# Designing a nanobody against a MarR-type helix-turn-helix protein

The surface this nanobody covers takes in a stretch of β-strand, neighbouring loops and parts of nearby helices. It belongs to an HTH marR-type domain-containing protein from Candidatus Thorarchaeota.

Target sequence: MAFQLPGSALVVLRSLARSGPMSPKEITSTTKLPPRTVSSAIKRLSRLRLLRRVPDLQDMRKCLYGPNLEVAKEMVTKYGSDSMVAVQLSLILAVR

Starting nanobody: QVQLVESGGGSVQAGGSLRLSCAASGVVSGIVSMGWFRQAPGKQREFVAAIRILSGSTYYADSVKGRFTITRDNAKNTMYLQMDSLKPEDTAVYYCNAIAPGPNDDYALYWGQGTQVTVSS

Here is the predicted structure of the unmutated complex.
Amino acid sequence: MAFQLPGSALVVLRSLARSGPMSPKEITSTTKLPPRTVSSAIKRLSRLRLLRRVPDLQDMRKCLYGPNLEVAKEMVTKYGSDSMVAVQLSLILAVR
Amino acid sequence: QVQLVESGGGSVQAGGSLRLSCAASGVVSGIVSMGWFRQAPGKQREFVAAIRILSGSTYYADSVKGRFTITRDNAKNTMYLQMDSLKPEDTAVYYCNAIAPGPNDDYALYWGQGTQVTVSS
Repeated sequence: MAFQLPGSALVVLRSLARSGPMSPKEITSTTKLPPRTVSSAIKRLSRLRLLRRVPDLQDMRKCLYGPNLEVAKEMVTKYGSDSMVAVQLSLILAVR
Repeated sequence: QVQLVESGGGSVQAGGSLRLSCAASGVVSGIVSMGWFRQAPGKQREFVAAIRILSGSTYYADSVKGRFTITRDNAKNTMYLQMDSLKPEDTAVYYCNAIAPGPNDDYALYWGQGTQVTVSS
């Protein structure tokens, strides 16, 4: 069985790579995914260390989520460039 | 490692304007947000304005909304705070801030040394 990310997790990660760190509410608004789907995607991505928590300057007690592109690069190397997850993450890395 | 240098502080009369600059250097490609805070004598440091680098979204404290404008020069890694309609209550040391990766793979806050703004009646 080839390891890969669910489509909703890819949508969330791509939006973070394109737009920068966002709160869960902002991710929901931007991706148009249901809130529970966003919550699930954040949990999955966090478990894989593909997200970082980023302080919100407006209220430093709150956190935003940003992509961890260093871990994404590590995973591409670890699984090999022709693996399913590496193809998925290479497309995310190309967003900039 | 990010270094921030503020400039543009000074003294002006009420109703006047100043423009603060914050130049970022070092590992600037990882900066995700930049902002301005201020601290008057005997008071807590308070948020003034912020900008998220990739989205360009801007945020302001209620006390400065409509009078202050935060902008960023895409090419120069420099953030600006245009301060119009200044009031004596705006007198403070203004600090530039940035959020970027720190030495331990966590995000860290970086601060400039501050620039004095004094608004006279």

All structures and outcomes here are computed predictions, not measurements. Numbering runs sequentially along each chain rather than following an antibody scheme. Each round alters the current lead, the best design so far, and is judged against it.

## Round 1

Problem: Binder L54 rests on target S19 and G20, and binder Y59 on target Q58. What does L54I+Y59S do in CDR2?

Solution: The variant is about as likely to bind, by the model, and is not kept. I54 retains both contacts while S59 only grazes Q58, suggesting that the ring is dispensable here.

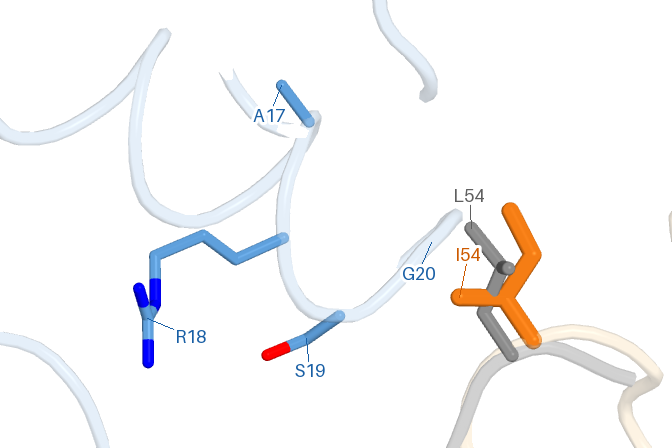
L54I beside target S19 and G20, with the old side chain gray, the new one orange and target residues blue. These views use one predicted model apiece and draw its polar contacts as dashes; the text counts only contacts that most of the models share.

## Round 2

Problem: In CDR1, V32 meets target P21 and S33 grazes target L57; in CDR3, D105 brushes target R49, R52 and N68. How does V32L+S33Y+D105Q fare?

Solution: It is a far poorer predicted binder, with no reliable placement on the target. Larger CDR1 side chains may crowd the interface, though no substitution is tested alone.

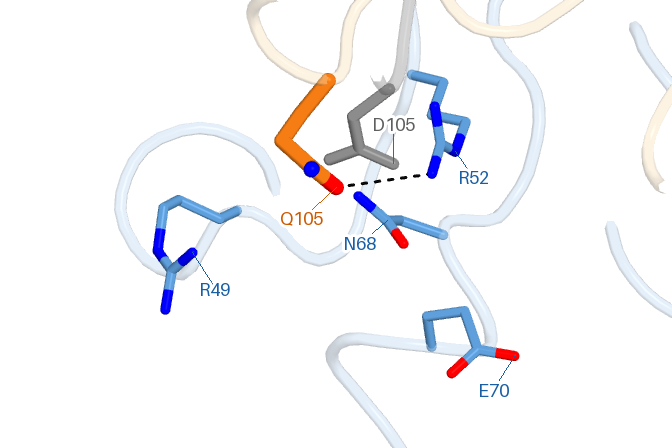
D105Q near target R49, R52 and N68.

## Round 3

Problem: Binder R52 forms a salt bridge with target E26, while its CDR2 neighbours L54 and Y59 cover target S19, G20 and Q58. What follows from R52V+L54Y+Y59G?

Solution: By the model, binding is much less likely, and no dependable complex emerges. Valine cannot pair with glutamate's charge, which is one plausible cause.

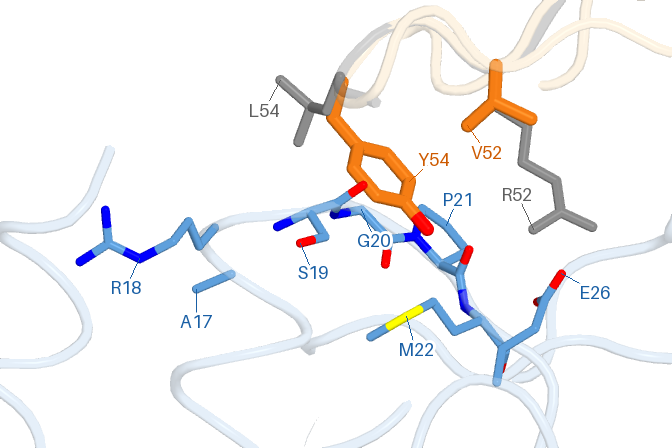
L54Y+R52V overlaid on the earlier design's pose, near target S19, G20 and E26.

## Round 4

Problem: Binder L54 touches target S19 and G20. In CDR3, I99 lies against target V54, P55 and L57, and Y107 against target R52 and V54. What about L54F+I99S+Y107M?

Solution: A far poorer predicted binder results, its position uncertain. Small, polar serine probably suits that hydrophobic patch badly, although the other substitutions may contribute.

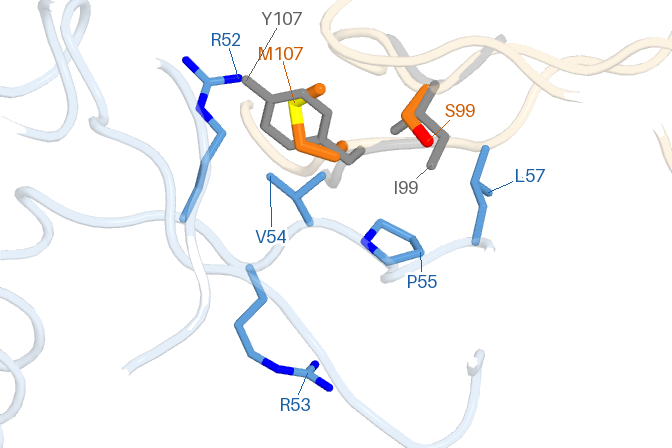
Y107M+I99S beside target R52, V54, P55 and L57.

## Round 5

Problem: S55 in CDR2 skims target S19, and binder I99 contacts target V54, P55 and L57. Does S55N+I99L matter?

Solution: The variant is much less likely to bind, by the model, and cannot be placed reliably. Leucine preserves hydrophobicity, so its different branching or the larger asparagine may be responsible.

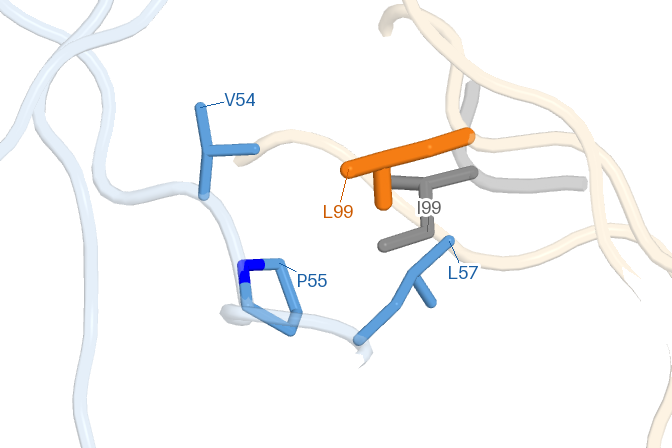
I99L beside target V54, P55 and L57.

## Round 6

Problem: Binder L54 meets target S19 and G20, D105 brushes target R49, R52 and N68, and Y107 leans on target R52 and V54. What does L54I+D105G+Y107W bring?

Solution: It makes a much poorer predicted binder, without a trustworthy pose. Since L54I is tolerated in round 1, suspicion falls on CDR3, perhaps on tryptophan's bulk.

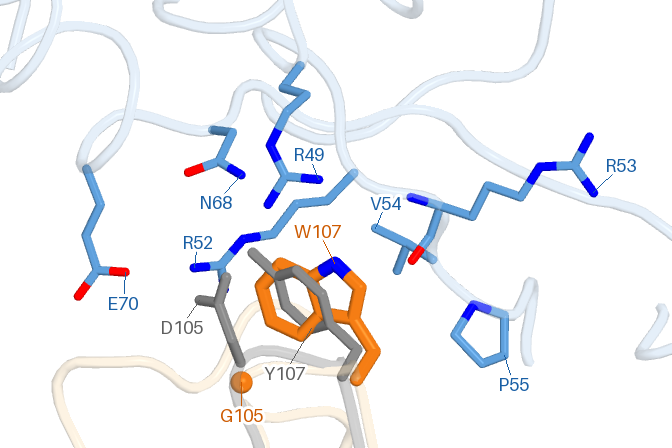
Y107W+D105G near target R49, R52, V54 and N68.

## Round 7

Problem: Binder S33 just reaches target L57, and D106 in CDR3 has no lasting contact. How does S33T+D106G compare?

Solution: It is a better predicted binder and becomes the current lead. T33 packs against target L57, binder G102 and G106 make backbone hydrogen bonds to target R52, and D105 bonds to target N68. Binder F37 and L109 lose their packing on target M60. Threonine's extra methyl may fill a gap, while glycine may let CDR3 settle closer.

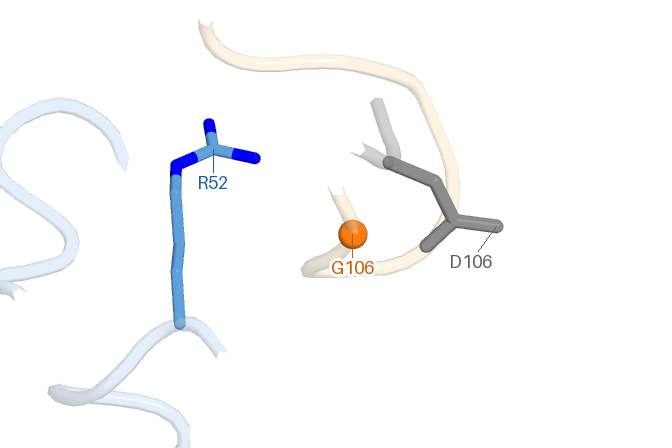
D106G beside target R52.

## Round 8

Problem: Binder R52 now bonds to the backbone of target P21, pairs with E26 and touches L64. In CDR3, N97 grazes target L57, while D105 pairs with target R49 and bonds to N68. What comes of R52Y+N97H+D105R?

Solution: Binding becomes far less likely, by the model, with no convincing pose. Both salt bridges presumably go, and binder R105 may repel target R49.

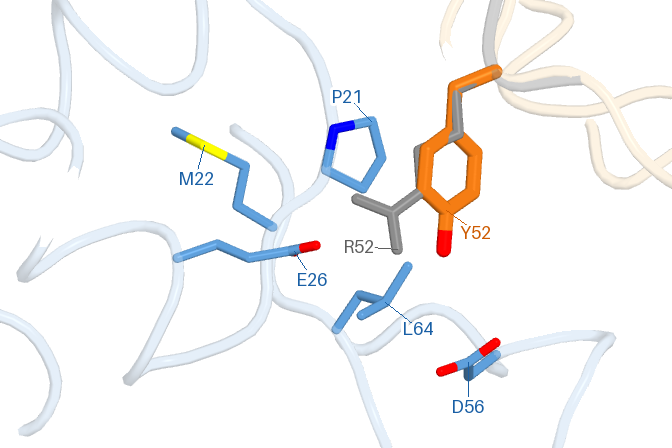
R52Y overlaid on the earlier design's pose, near target P21, E26 and L64.

## Round 9

Problem: S29 in CDR1 has no stable contact, and binder Y59 rests on target Q58. What is the effect of S29L+Y59F?

Solution: This is neither a better nor a poorer predicted binder, so the current lead stays. L29 still finds no partner and F59 keeps the Q58 contact, implying that the tyrosine hydroxyl adds little here.

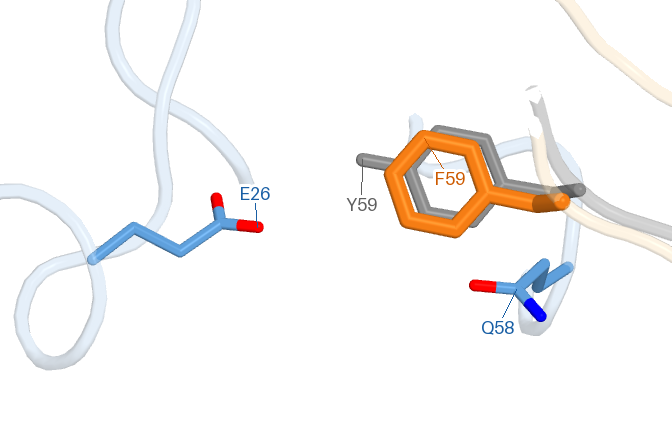
Y59F near target E26 and Q58.

## Round 10

Problem: Binder D105 engages target R49 and N68, and Y107 sits on target P55. Where does D105T+Y107E lead?

Solution: To a far poorer predicted binder. T105 loses contact, E107 lies against target R52 and V54, and binder G102 and G106 lose their backbone bonds to that arginine. Removing the aspartate and the ring together may unsettle CDR3.

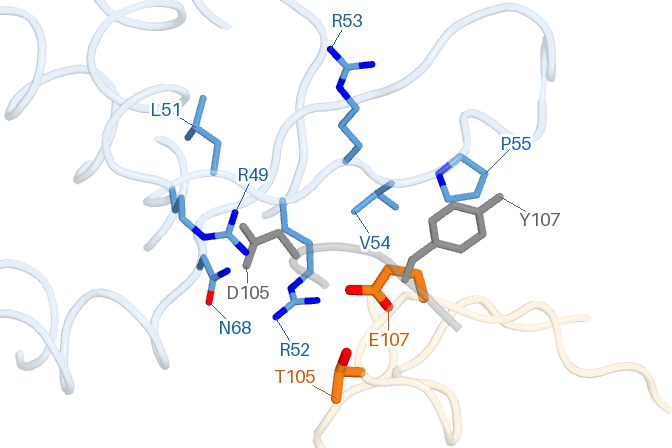
Y107E+D105T near target R49, R52, P55 and N68.

## Round 11

Problem: Binder Y59 touches target Q58, the G102 backbone bonds to target R52, and Y107 covers target P55. How does Y59K+G102K+Y107F do?

Solution: By the model, it is far less likely to bind. K59 still touches Q58, K102 has no steady partner, and F107 shifts to target R52 and V54. Added positive charge near the target's arginines may be unfavorable.

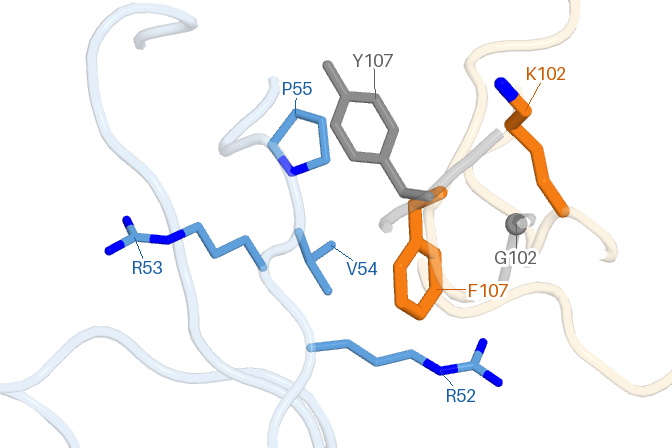
Y107F+G102K beside target R52, V54 and P55.

## Round 12

Problem: Binder T33 meets target L57, binder R52 holds target P21, E26 and L64, and D105 engages target R49 and N68. What does T33S+R52M+D105E change?

Solution: The variant is a much poorer predicted binder, lacking a reliable pose. Methionine is long but uncharged, so a lost salt bridge to E26 is again a candidate cause.

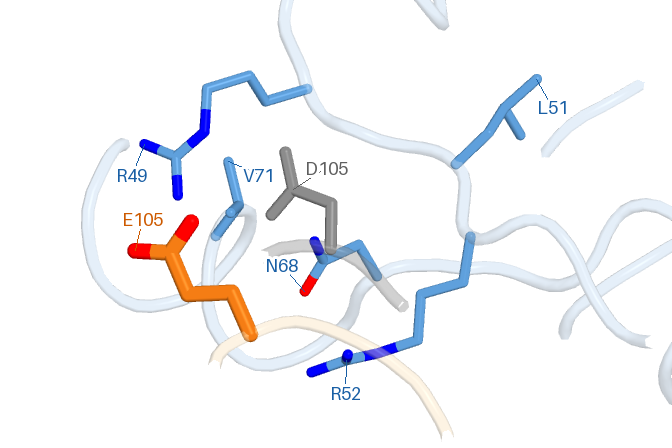
D105E overlaid on the earlier design's pose, near target R49, R52 and N68.

## Round 13

Problem: Binder G102 and G106 both make backbone hydrogen bonds to target R52. What happens with G102L+G106N?

Solution: The design is more likely to bind, by the model, and takes over as the current lead. L102 only brushes target R52, and N106 has no steady contact. Binder P101 gains target V54, while D105 trades its bonds with target R49 and N68 for a salt bridge and a backbone hydrogen bond with target R53. Replacing flexible glycines may favor a different loop shape.

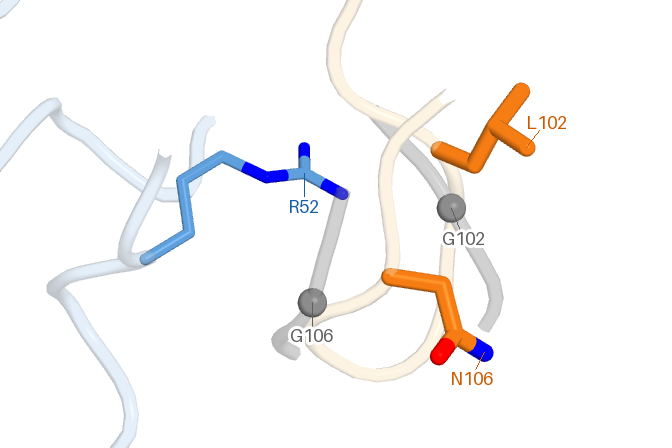
G106N+G102L beside target R52.

## Round 14

Problem: In CDR3, I99 covers target V54, P55 and L57, P101 meets target R52 and V54, and N104 skims target R49. What does I99V+P101I+N104G yield?

Solution: A better predicted binder, carried forward as the current lead. V99 keeps the same partners, I101 touches target R52, and the G104 backbone bonds to target E70. Binder N106 gains a backbone bond to target R52 and Y107 reaches target V54, while D105 releases target R53. The loop may fit more closely, though no single substitution can be credited.

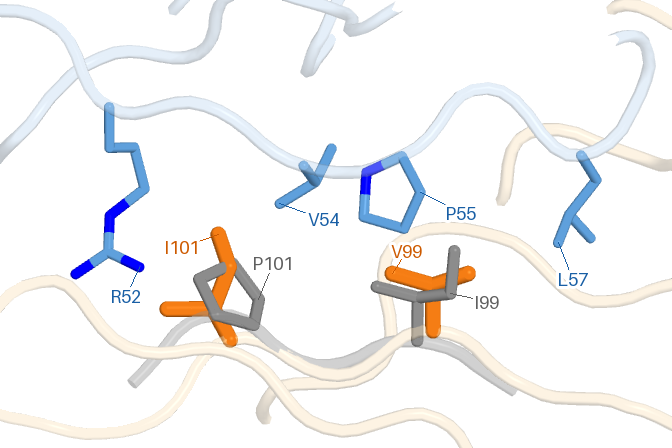
I99V+P101I beside target R52, V54, P55 and L57.

## Round 15

Problem: Binder T33 touches target L57, I101 touches target R52, and L109 in CDR3 grazes target P55, L57 and M60. How does T33N+I101L+L109T turn out?

Solution: It is a poorer predicted binder. N33 and L101 keep their partners, T109 skims P55 and M60, and binder N97 loses its packing on target L57. More polar side chains may suit this hydrophobic patch less well.

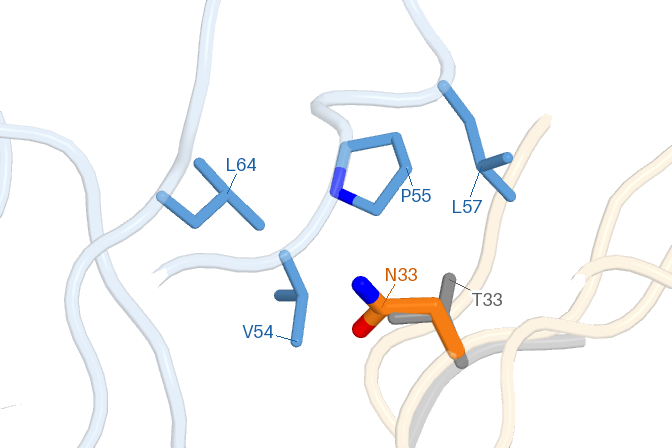
T33N near target V54, L57 and L64.

## Round 16

Problem: Binder V32 and T33 rest on target P21 and L57 respectively, and binder R52 holds target P21, E26 and L64. What about V32F+T33W+R52D?

Solution: Binding is much less likely, by the model, and the pose is unresolved. Aspartate probably repels target E26, and two large rings may overcrowd CDR1.

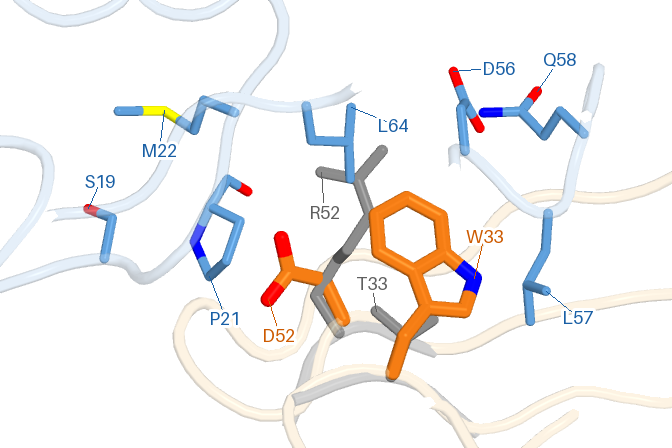
R52D+T33W overlaid on the earlier design's pose, near target P21, L57 and L64.

## Round 17

Problem: A50 in CDR2 touches target L57, and binder V99 meets target V54, P55 and L57. What does A50I+V99M do?

Solution: It gives a far poorer predicted binder. I50 moves to target Q58 and M99 adds target M60, but framework F37 and F47 lose target L57. Binder R52 gains a salt bridge to target D56 and loses its bond to P21. Extra bulk probably displaces L57 from its pocket.

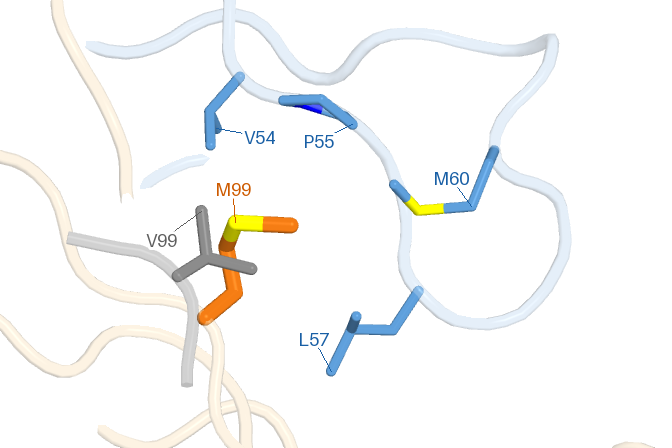
V99M beside target V54, P55, L57 and M60.

## Round 18

Problem: Binder S55 now rests on target S19, and L109 lightly contacts target P55, L57 and M60. How does S55G+L109F perform?

Solution: By the model, it is much less likely to bind. G55 loses contact, F109 presses on P55 and M60, and target V54 exchanges binder V99 and Y107 for I101. The ring may distort CDR3 packing, or the lost serine contact may matter.

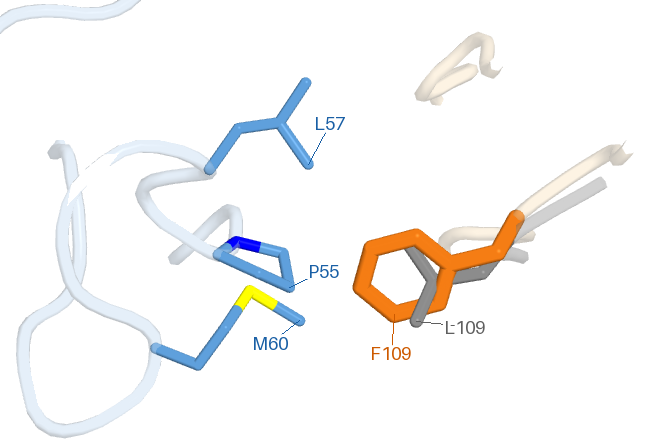
L109F beside target P55, L57 and M60.

## Round 19

Problem: Binder V32 lies on target P21, and L54 spans target R18, S19 and G20. What results from V32E+L54I?

Solution: The variant is a far poorer predicted binder. E32 still touches P21, while I54 keeps S19 and G20 but loses R18. Given the earlier tolerance of L54I, placing a charge against nonpolar proline seems the likelier cause.

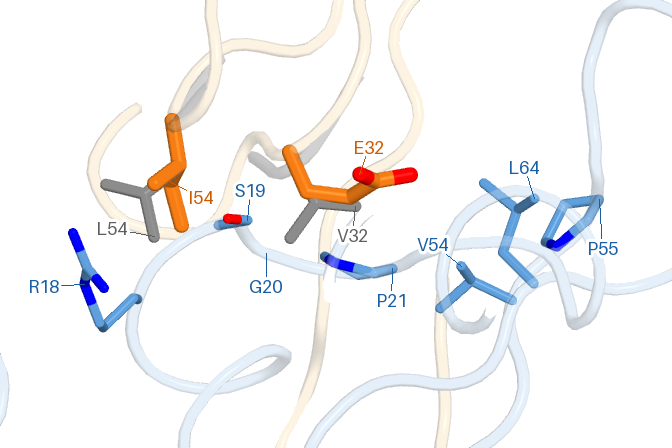
L54I+V32E near target R18, S19, G20 and P21.

## What does this target want from a binder?

The best design comes from round 14. It carries S33T+I99V+P101I+G102L+N104G+D106N and is a far better predicted binder than the start, with a confidently modelled interface.

Final sequence: QVQLVESGGGSVQAGGSLRLSCAASGVVSGIVTMGWFRQAPGKQREFVAAIRILSGSTYYADSVKGRFTITRDNAKNTMYLQMDSLKPEDTAVYYCNAVAILPGDNYALYWGQGTQVTVSS

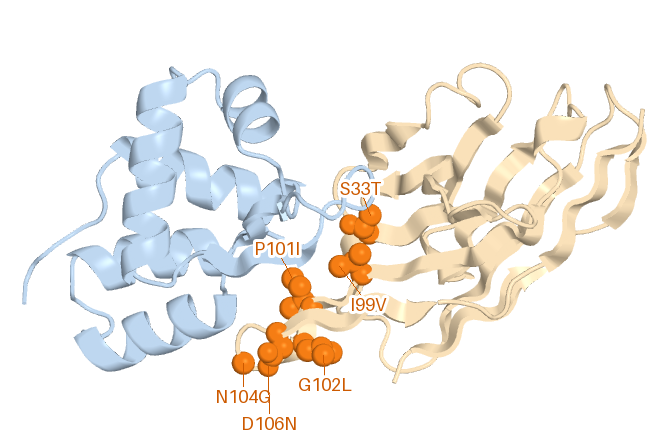
The final complex, with the target pale blue, the binder pale orange and side chains that differ from the start as orange spheres.

The predictions favor a snug, mostly hydrophobic pocket around target L57, built from binder T33, F37, F47, A50, N97 and V99, with compact side chains at 33, 50 and 99. Beside it, they favor nonpolar V32 on target P21, an aliphatic residue at binder 54 over target S19 and G20, and arginine at binder 52 to pair with target E26. Binder position 59 appears more permissive.

In CDR3, they favor Y107 against target V54 and P55, I101 against target R52, and a loop shape that allows backbone hydrogen bonds from L102 and N106 to target R52 and from G104 to target E70.

Because substitutions come in groups, individual effects remain inferences. Still, the predictions argue against crowding the L57 pocket, putting charge at binder 32, or replacing binder R52 or Y107.